# Fitting a minibinder to an exposed strand of methyltransferase H

How do you hold on to a surface that offers so little grease? Our site mixes a leucine and a tyrosine with charged side chains and exposed backbone, and every polar group a binder covers must give up contact with water. The target is ribosomal RNA large subunit methyltransferase H from Campylobacter fetus subsp. fetus.

Here is its sequence: MQILVHCIQKKDDDFDNIKEYIKMSSKWADIKDINKFNSQIAKAQSASKEQAHKAYDLAYEHCLNGYCIGLDEKGYHLDSVEFADLLKNSSQISFFIGGAYGLSPQFKTKMNRLISLSKMTLAHKIAKLMLFEQIFRGLCINANHPYHK

And here is our starting binder, 70 residues long: MLERIIEDVMRFLRERGIIDDDWEYIVANQDDDFVYLMAQNRRKYLKVKIDKRSGRFVVRDPNGRIVVTR

Computed backbone of the complex, before any changes:
């Protein structure tokens, strides 16, 4: 199966643990870490929420592949077992994390699911790291691998 | 108000057995005329489009097929 994780951020990620989760997951899934950031996004984020959302939508316009899952604070809260079940919906899954202003309303209407990883507000890089950890955990659950307790 | 219109639609879906008590909704989008909801539980989702003025709505399944309209 293939899992594509899209984030509106620079590729220079301070959390090298993402590469570790991708490697540990590789026996069950080909996971791609896809980062979208450029001067248009930077300018749009400085200008307004509405302009930021349009820039994110442009960056993601050709990324709607397979089963699409958007991360949103008001999305459905899944536990780790339910998240593992979510991974079974398709052989190709695409996750989407917005920029500083989140995913646009229009983009959210194109998702198959809108989920939340926590009731807490999380820093962007923490949410991304948590998503990769939960993907690895979910793959382990589905394979009966003794990582999830 | 908009909250009442949404809750009336959710109640209708619940009474018809289309959703049950473990389903939640999120307002994904709205414009001047419509509200766009995703109704979901731990495994399933439905997309709901509600006309804000009339309260008429369409519910579509993951394949885009109409489940109910009123």
């Amino acid at each position: 199966m293939q899992i594509l994780v899209h984030c509106i951020q620079k590729k220079d990620d301070d959390f090298d643990n993402i590469k570790e989760y991708i490697k540990m997951s590789s026996k069950w899934a080909d996971i791609k870490d896809i980062n979208k950031f450029n001067s248009q996004i930077a300018k749009a984020q400085s200008a307004s929420k509405e302009q930021a959302h349009k820039a994110y939508d442009l960056a993601y316009e050709h990324c709607l592949n397979g089963y699409c899952i958007g991360l949103d604070e008001k999305g459905y809260h899944l536990d780790s077992v339910e998240f593992a079940d979510l991974l079974k919906n398709s052989s190709q899954i695409s996750f989407f994390i917005g920029g500083a202003y989140g995913l646009s309303p229009q983009f959210k209407t194109k998702m198959n699911r809108l989920i939340s990883l926590s009731k807490m507000t999380l820093a962007h890089k923490i949410a991304k790291l948590m998503l990769f950890e939960q993907i690895f955990r979910g793959l382990c659950i589905n394979a009966n691998h003794p990582y999830h307790k | 108000m908009l909250e009442r219109i949404i809750e009336d639609v959710m109640r209708f879906l619940r009474e018809r057995g289309i959703i049950d008590d473990d389903w939640e909704y999120i307002v994904a989008n709205q414009d001047d005329d419509f509200v766009y909801l995703m109704a979901q539980n731990r495994r399933k989702y439905l997309k709901v489009k509600i006309d804000k003025r009339s309260g008429r709505f369409v519910v579509r399944d993951p394949n885009g097929r109409i489940v109910v309209t009123r």

Every structure and outcome here is a computed prediction, unconfirmed by experiment.

The binder presents a sheet to the target. Its first strand lays Ile26 against target Leu114, its second brings Met38 and Gln40 alongside target Arg113 and Leu114, and the following loop and third strand add hydrogen bonds and a salt bridge. We compare each variant with the parent, the best design so far, and keep its mutations only if it does better.

## Tyr36→Asn/Arg42→Tyr

Predicted affinity following Tyr36→Asn/Arg42→Tyr turns out far lower. In the parent, Tyr36 rests on target Thr109, while Arg42 lies against target Tyr76 and Glu82 and makes a backbone hydrogen bond to that tyrosine. We have removed a ring in one place and traded a positive charge for a ring in another. The variant cannot be placed reliably, so we cannot say which mutation matters.

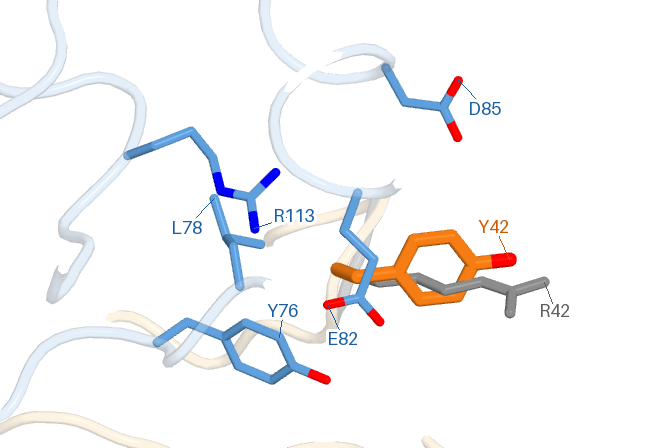
Binder Arg42→Tyr near target Tyr76, Glu82 and Arg113, with the old side chain gray, the new one orange and target residues blue. Throughout, dashed lines are the polar contacts of just the one model drawn; the text counts only contacts that most of the models share.

## Tyr36→Asn/Arg43→Tyr

The short version for Tyr36→Asn/Arg43→Tyr: much worse predicted binding. The parent's loop residue Arg43 forms a salt bridge with target Asp85 and a backbone hydrogen bond to target Arg113. Tyrosine cannot supply that positive charge, which may be why no convincing complex emerges. But both variants so far share Tyr36→Asn, so it remains a suspect too.

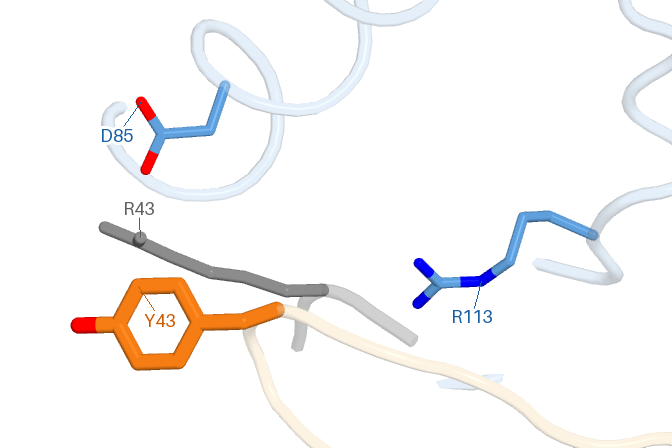
Binder Arg43→Tyr beside target Asp85 and Arg113.

## Glu24→Tyr

The Glu24→Tyr variant's engagement with the target is predicted to fade sharply. Glu24, on the binder's first strand, leans against target Tyr76. You might imagine two tyrosines stacking, yet the binder's position becomes uncertain. This single mutation suggests that the spot suits glutamate's charge or slimmer shape better than an aromatic ring.

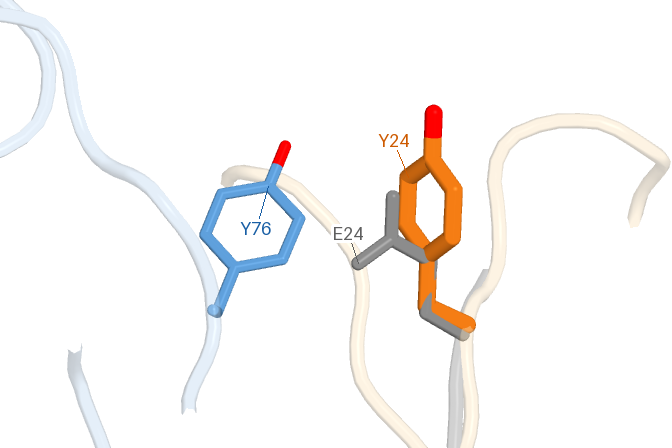
Binder Glu24→Tyr with target Tyr76.

## Ile5→Leu/Ile26→Phe

Ile5→Leu/Ile26→Phe yields a binder expected to grip far less firmly than the parent. Ile5 sits in the binder's helix and makes no lasting target contact, whereas Ile26 nestles among target Asp72, Lys74 and Leu114. Phenylalanine may be too bulky for that space. We have no dependable arrangement to inspect, however, and the helix mutation could also disturb the binder's own packing.

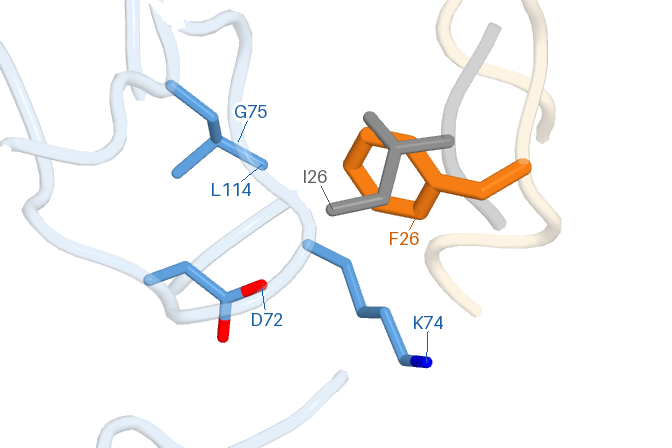
Binder Ile26→Phe among target Asp72, Lys74 and Leu114.

## Met1→Ser/Lys44→Glu

When Met1→Ser/Lys44→Glu is introduced, the modelled complex is tighter, and this becomes our parent. Binder position 1 has no persistent target contact before or after, and loop position 44 only grazes target Arg113 in either form. Elsewhere, binder Gln40 gains packing against that arginine, while binder Tyr36 leaves target Thr109. Reversing a positive charge near an arginine plausibly eases repulsion, although neither mutation is tested alone.

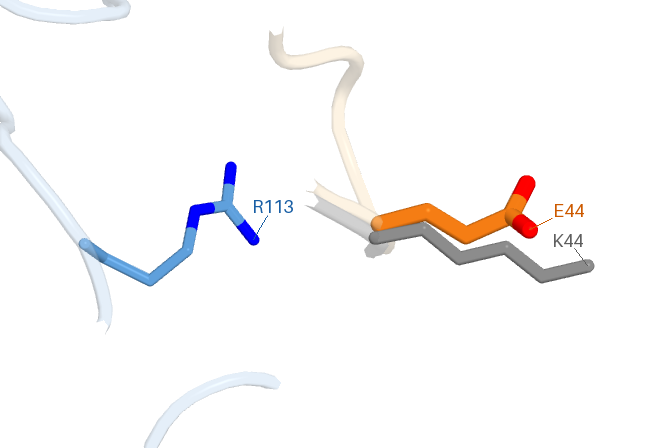
Binder Lys44→Glu near target Arg113.

## Val27→Asp/Arg42→Tyr

Our computed verdict on Val27→Asp/Arg42→Tyr: strongly destabilizing for binding. Tyr42 keeps the arginine's contacts with target Tyr76 and Glu82, while Asp27 loses valine's faint touch on target Lys108. Their neighbours lose more: binder Ala28 parts from target Lys108, and binder Arg43 loses its backbone hydrogen bond to target Arg113. Aspartate is a poor strand former and might unsettle the sheet, but the tyrosine may contribute as well.

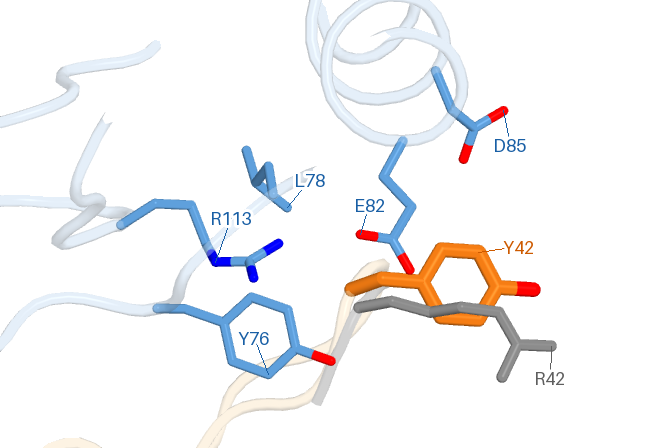
Binder Arg42→Tyr with target Tyr76, Glu82, Asp85 and Arg113.

## Asn41→Asp

Affinity following Asn41→Asp is predicted to be lower. This binder loop residue keeps its backbone hydrogen bond to target Arg113. Farther away, binder Ile26 loses target Asp72, and binder Tyr36 regains target Thr109. The two side chains are almost the same shape, so the new charge may shift how the binder sits. Adding an acid near a target arginine does not automatically help.

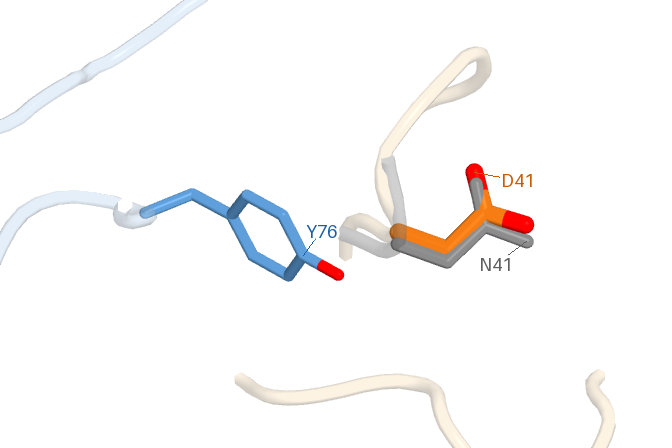
Binder Asn41→Asp shown with target Tyr76.

## Ile26→Lys/Met38→Gln

In short, Ile26→Lys/Met38→Gln gives far worse predicted binding. In the parent, these residues converge on target Leu114 from adjacent strands, and Met38 also lies along target Asn112 and Arg113. With both made polar, no well-defined complex appears. Losing the leucine's hydrophobic cover is a reasonable explanation, though we cannot divide the cost between the two.

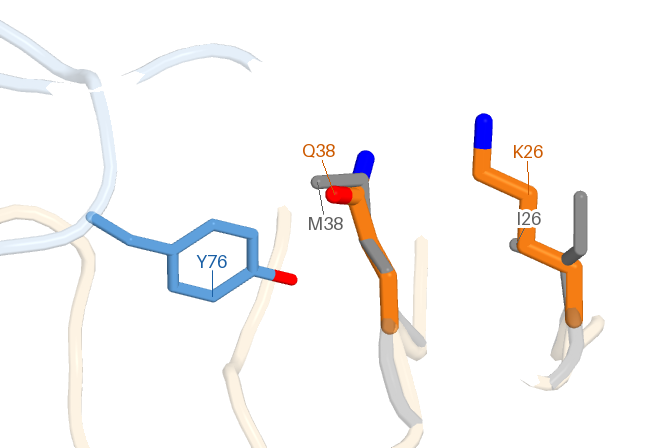
Binder Ile26→Lys/Met38→Gln with target Tyr76, the old binder overlaid on the new pose.

## Ile26→Val/Ala28→Pro

With Ile26→Val/Ala28→Pro, modelled engagement falls steeply. The shorter Val26 keeps target Lys74 and Leu114 but loses Asp72. Pro28 adds target Thr109 and Leu114 to alanine's contact with Lys108. Meanwhile, binder Met38 and Gln40 lose their packing against target Asn112 and Arg113, respectively. Proline lacks a backbone amide hydrogen and may distort the strand despite its new contacts, though valine could share the blame.

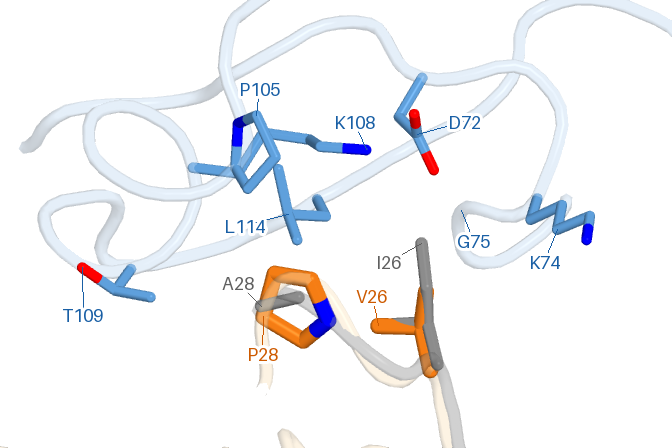
Binder Ile26→Val/Ala28→Pro facing target Asp72, Lys74, Lys108, Thr109 and Leu114.

## Lys47→Tyr

Lys47→Tyr gives us a binder predicted to hold the target much less firmly. From the parent's third strand, Lys47 donates hydrogen bonds to the backbone of target Thr109 and Met111. A flexible chain ending in an ammonium group can serve neighbouring carbonyls in a way a rigid phenol cannot. That probably explains why this variant finds no trustworthy placement.

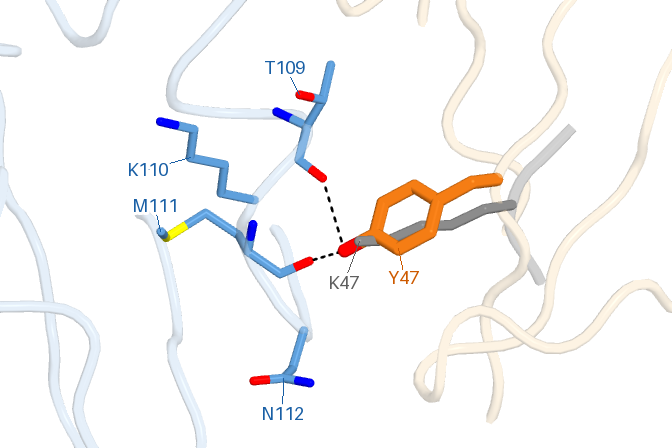
Binder Lys47→Tyr beside target Thr109, Lys110, Met111 and Asn112.

## Asp22→Trp

When Asp22→Trp is introduced, the computed complex is weaker. Aspartate in this binder loop only brushes target Tyr76, and tryptophan does no more, so its large ring gains little burial against the target. Binder Asn29 actually picks up a hydrogen bond to target Gln106. The contacts do not explain the decline.

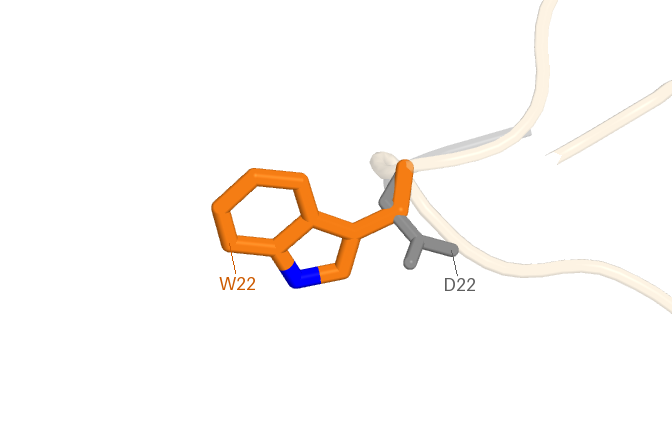
Binder Asp22→Trp, with no target residue close enough to draw.

## Arg42→Val

The predicted verdict on Arg42→Val: about neutral for binding, so the parent stays. Valine preserves both the backbone hydrogen bond to target Tyr76 and the packing against target Tyr76 and Glu82. Notice what that implies: although the arginine sits beside a glutamate, its charge appears dispensable. The backbone and a short stretch of hydrocarbon may be enough.

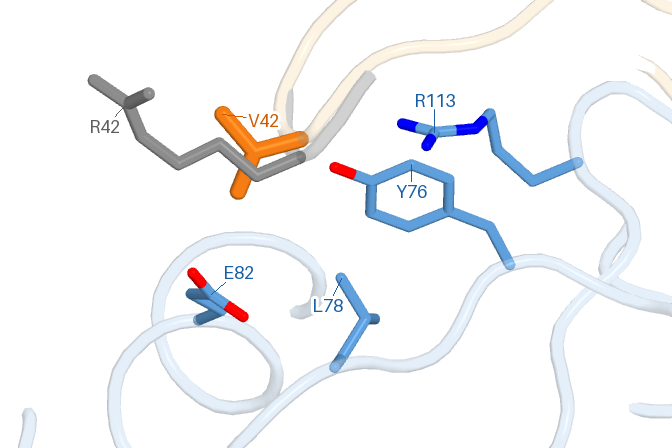
Binder Arg42→Val near target Tyr76, Leu78 and Glu82.

## Gln40→Lys/Glu44→Asp

Expected affinity following Gln40→Lys/Glu44→Asp is far lower, and the binding geometry becomes doubtful. The parent's Gln40 fits against target Tyr76 and Arg113, hydrogen bonding to that arginine and to the backbone of target Leu114. Its amide both donates and accepts. Lysine only donates and brings a positive charge toward the arginine. That seems a likelier cause than shortening binder Glu44 at the fringe, but the two are not separated.

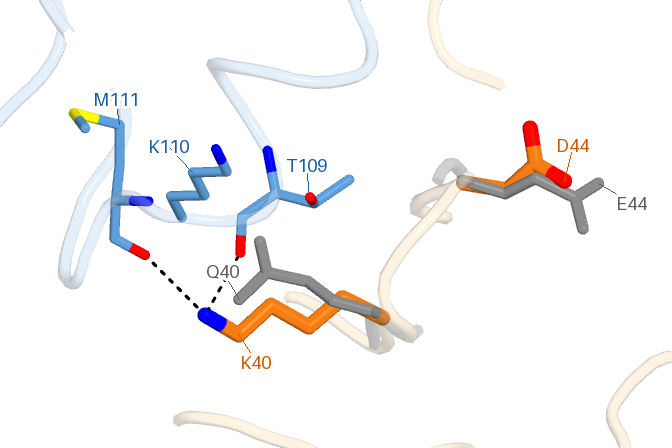
Binder Gln40→Lys/Glu44→Asp with target Thr109, Lys110 and Met111, the old binder superimposed on the new pose.

## Asn29→Ile/Gln40→His

The short version for Asn29→Ile/Gln40→His: we expect much worse binding. Asn29 on the binder's first strand ordinarily meets target Pro105 and Thr109, and isoleucine puts a branched hydrocarbon there. Histidine can form hydrogen bonds, but its ring may not reach target Arg113 and Leu114 as glutamine does. Without a credible complex, either explanation remains open.

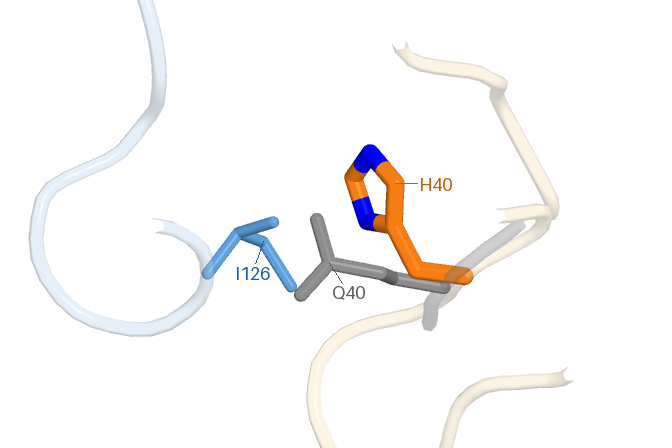
Binder Gln40→His with target Ile126, the old binder laid over the new pose.

## Asn29→Tyr/Glu44→Lys

The Asn29→Tyr/Glu44→Lys variant's predicted engagement drops greatly, leaving its orientation unresolved. Tyrosine may crowd target Pro105 and Thr109, where the small asparagine fits, and lysine restores a positive charge near target Arg113. The starting design docks with that lysine present, so suspicion leans toward the tyrosine or the combination.

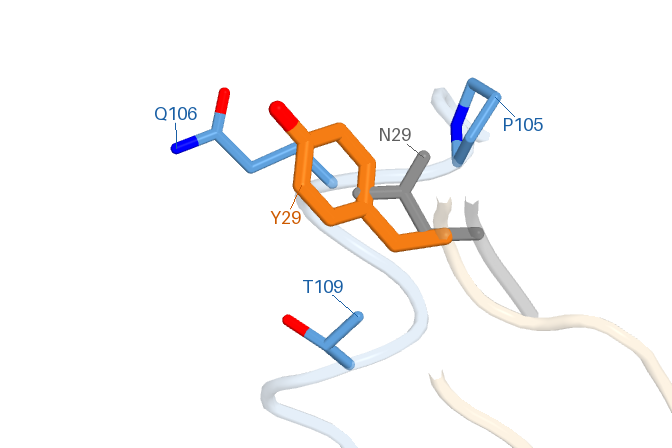
Binder Asn29→Tyr by target Pro105, Gln106 and Thr109.

## Ala28→Met

Ala28→Met yields a binder predicted to grip slightly more firmly, and we carry it forward. The parent's alanine reaches only target Lys108. Methionine keeps that contact and extends to target Thr109 and Leu114. Proline reaches the same residues in the earlier double mutant, but methionine presumably adds its hydrophobic surface without straining the binder's first strand.

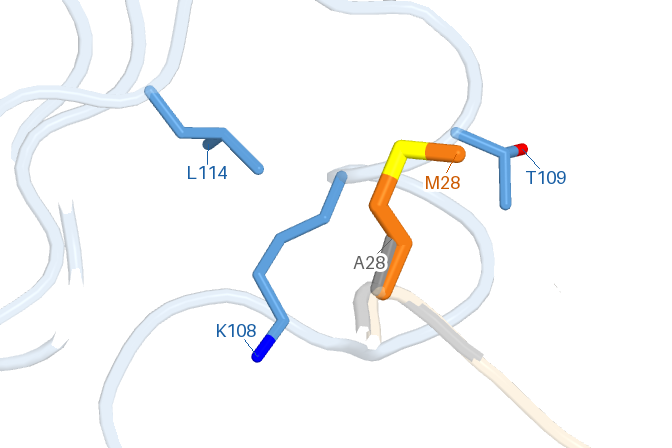
Binder Ala28→Met against target Lys108, Thr109 and Leu114.

## Arg4→Glu/Tyr45→Ala

With Arg4→Glu/Tyr45→Ala, the modelled complex is slightly tighter, giving us a new parent. Binder helix position 4 has no sustained target contact either way. On the third strand, Tyr45 hydrogen bonds to target Asn112 and lies against it and Arg113, whereas alanine scarcely reaches either. Binder Met38, however, gains contact with target Met111. Removing the ring may let the sheet settle, or the helix charge reversal may help indirectly.

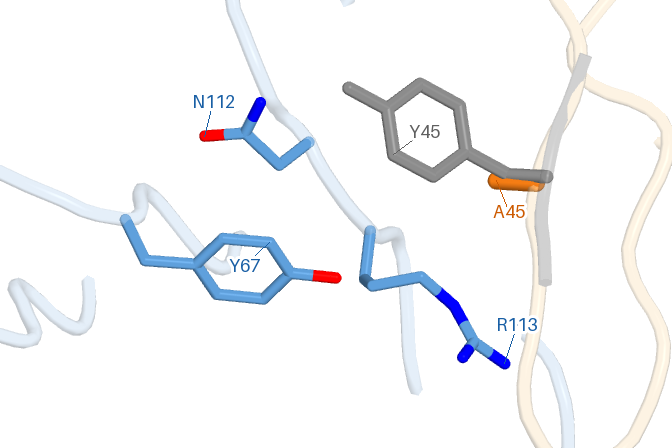
Binder Tyr45→Ala near target Tyr67, Asn112 and Arg113.

## Asp22→Trp on the current parent

The computed verdict on Asp22→Trp this time: essentially neutral for binding, and we keep the aspartate. Both side chains again merely skim target Tyr76, while binder Gln40 picks up packing against target Arg113. The same mutation is unfavorable in an earlier parent, so its effect may depend on the surrounding sequence.

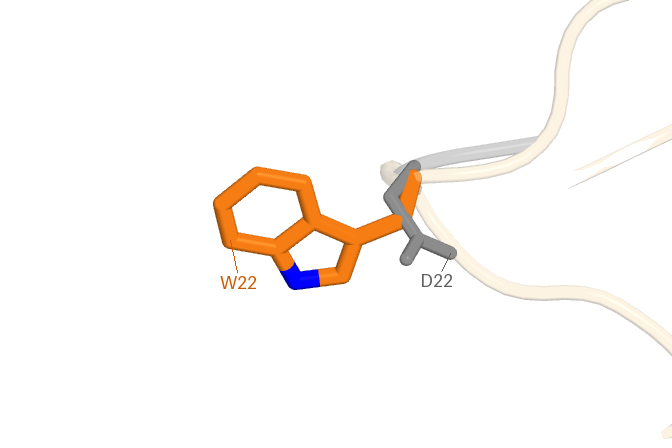
Binder Asp22→Trp, with no target residue near enough to appear.

## What this target wants from a binder

Our best design carries Met1→Ser/Arg4→Glu/Ala28→Met/Lys44→Glu/Tyr45→Ala. It is predicted to bind far better than the start, with a confidently modelled interface.

Its sequence is: SLEEIIEDVMRFLRERGIIDDDWEYIVMNQDDDFVYLMAQNRREALKVKIDKRSGRFVVRDPNGRIVVTR

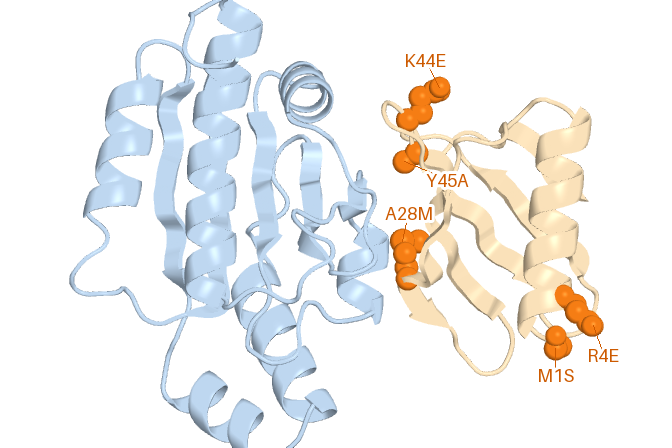
The whole final complex, with the target pale blue, the binder pale orange and side chains that differ from the start as orange spheres.

The predictions favor a hydrophobic cluster around target Leu114, made of binder Ile26, Met28 and Met38. Beside it, they favor well-placed polar groups on the binder: the Gln40 amide for target Arg113 and the Leu114 backbone, Lys47 for the backbone of target Thr109 and Met111, and Arg43 for target Asp85. Binder Glu24 and Asn29 flank these, at target Tyr76 and Pro105. Of these choices, Glu24, Met28 and Lys47 have support from single mutations, while the rest rely on contacts and paired changes.

Binder positions 41 and 42 hydrogen bond through their backbone, with asparagine preferred over aspartate at 41 and valine doing about as well as arginine at 42. Glutamate at 44 and alanine at 45 appear to suit the surface near target Arg113, although each arrives with a second mutation.

The predictions discourage tyrosine at binder positions 24 and 47 and, less certainly, polar replacements in the hydrophobic cluster, substitutes for Gln40, bulky rings at 26 or 29, and poor strand formers at 27 or 28. Where they reward extra size, it comes as a flexible hydrocarbon-rich side chain that extends the cluster already there.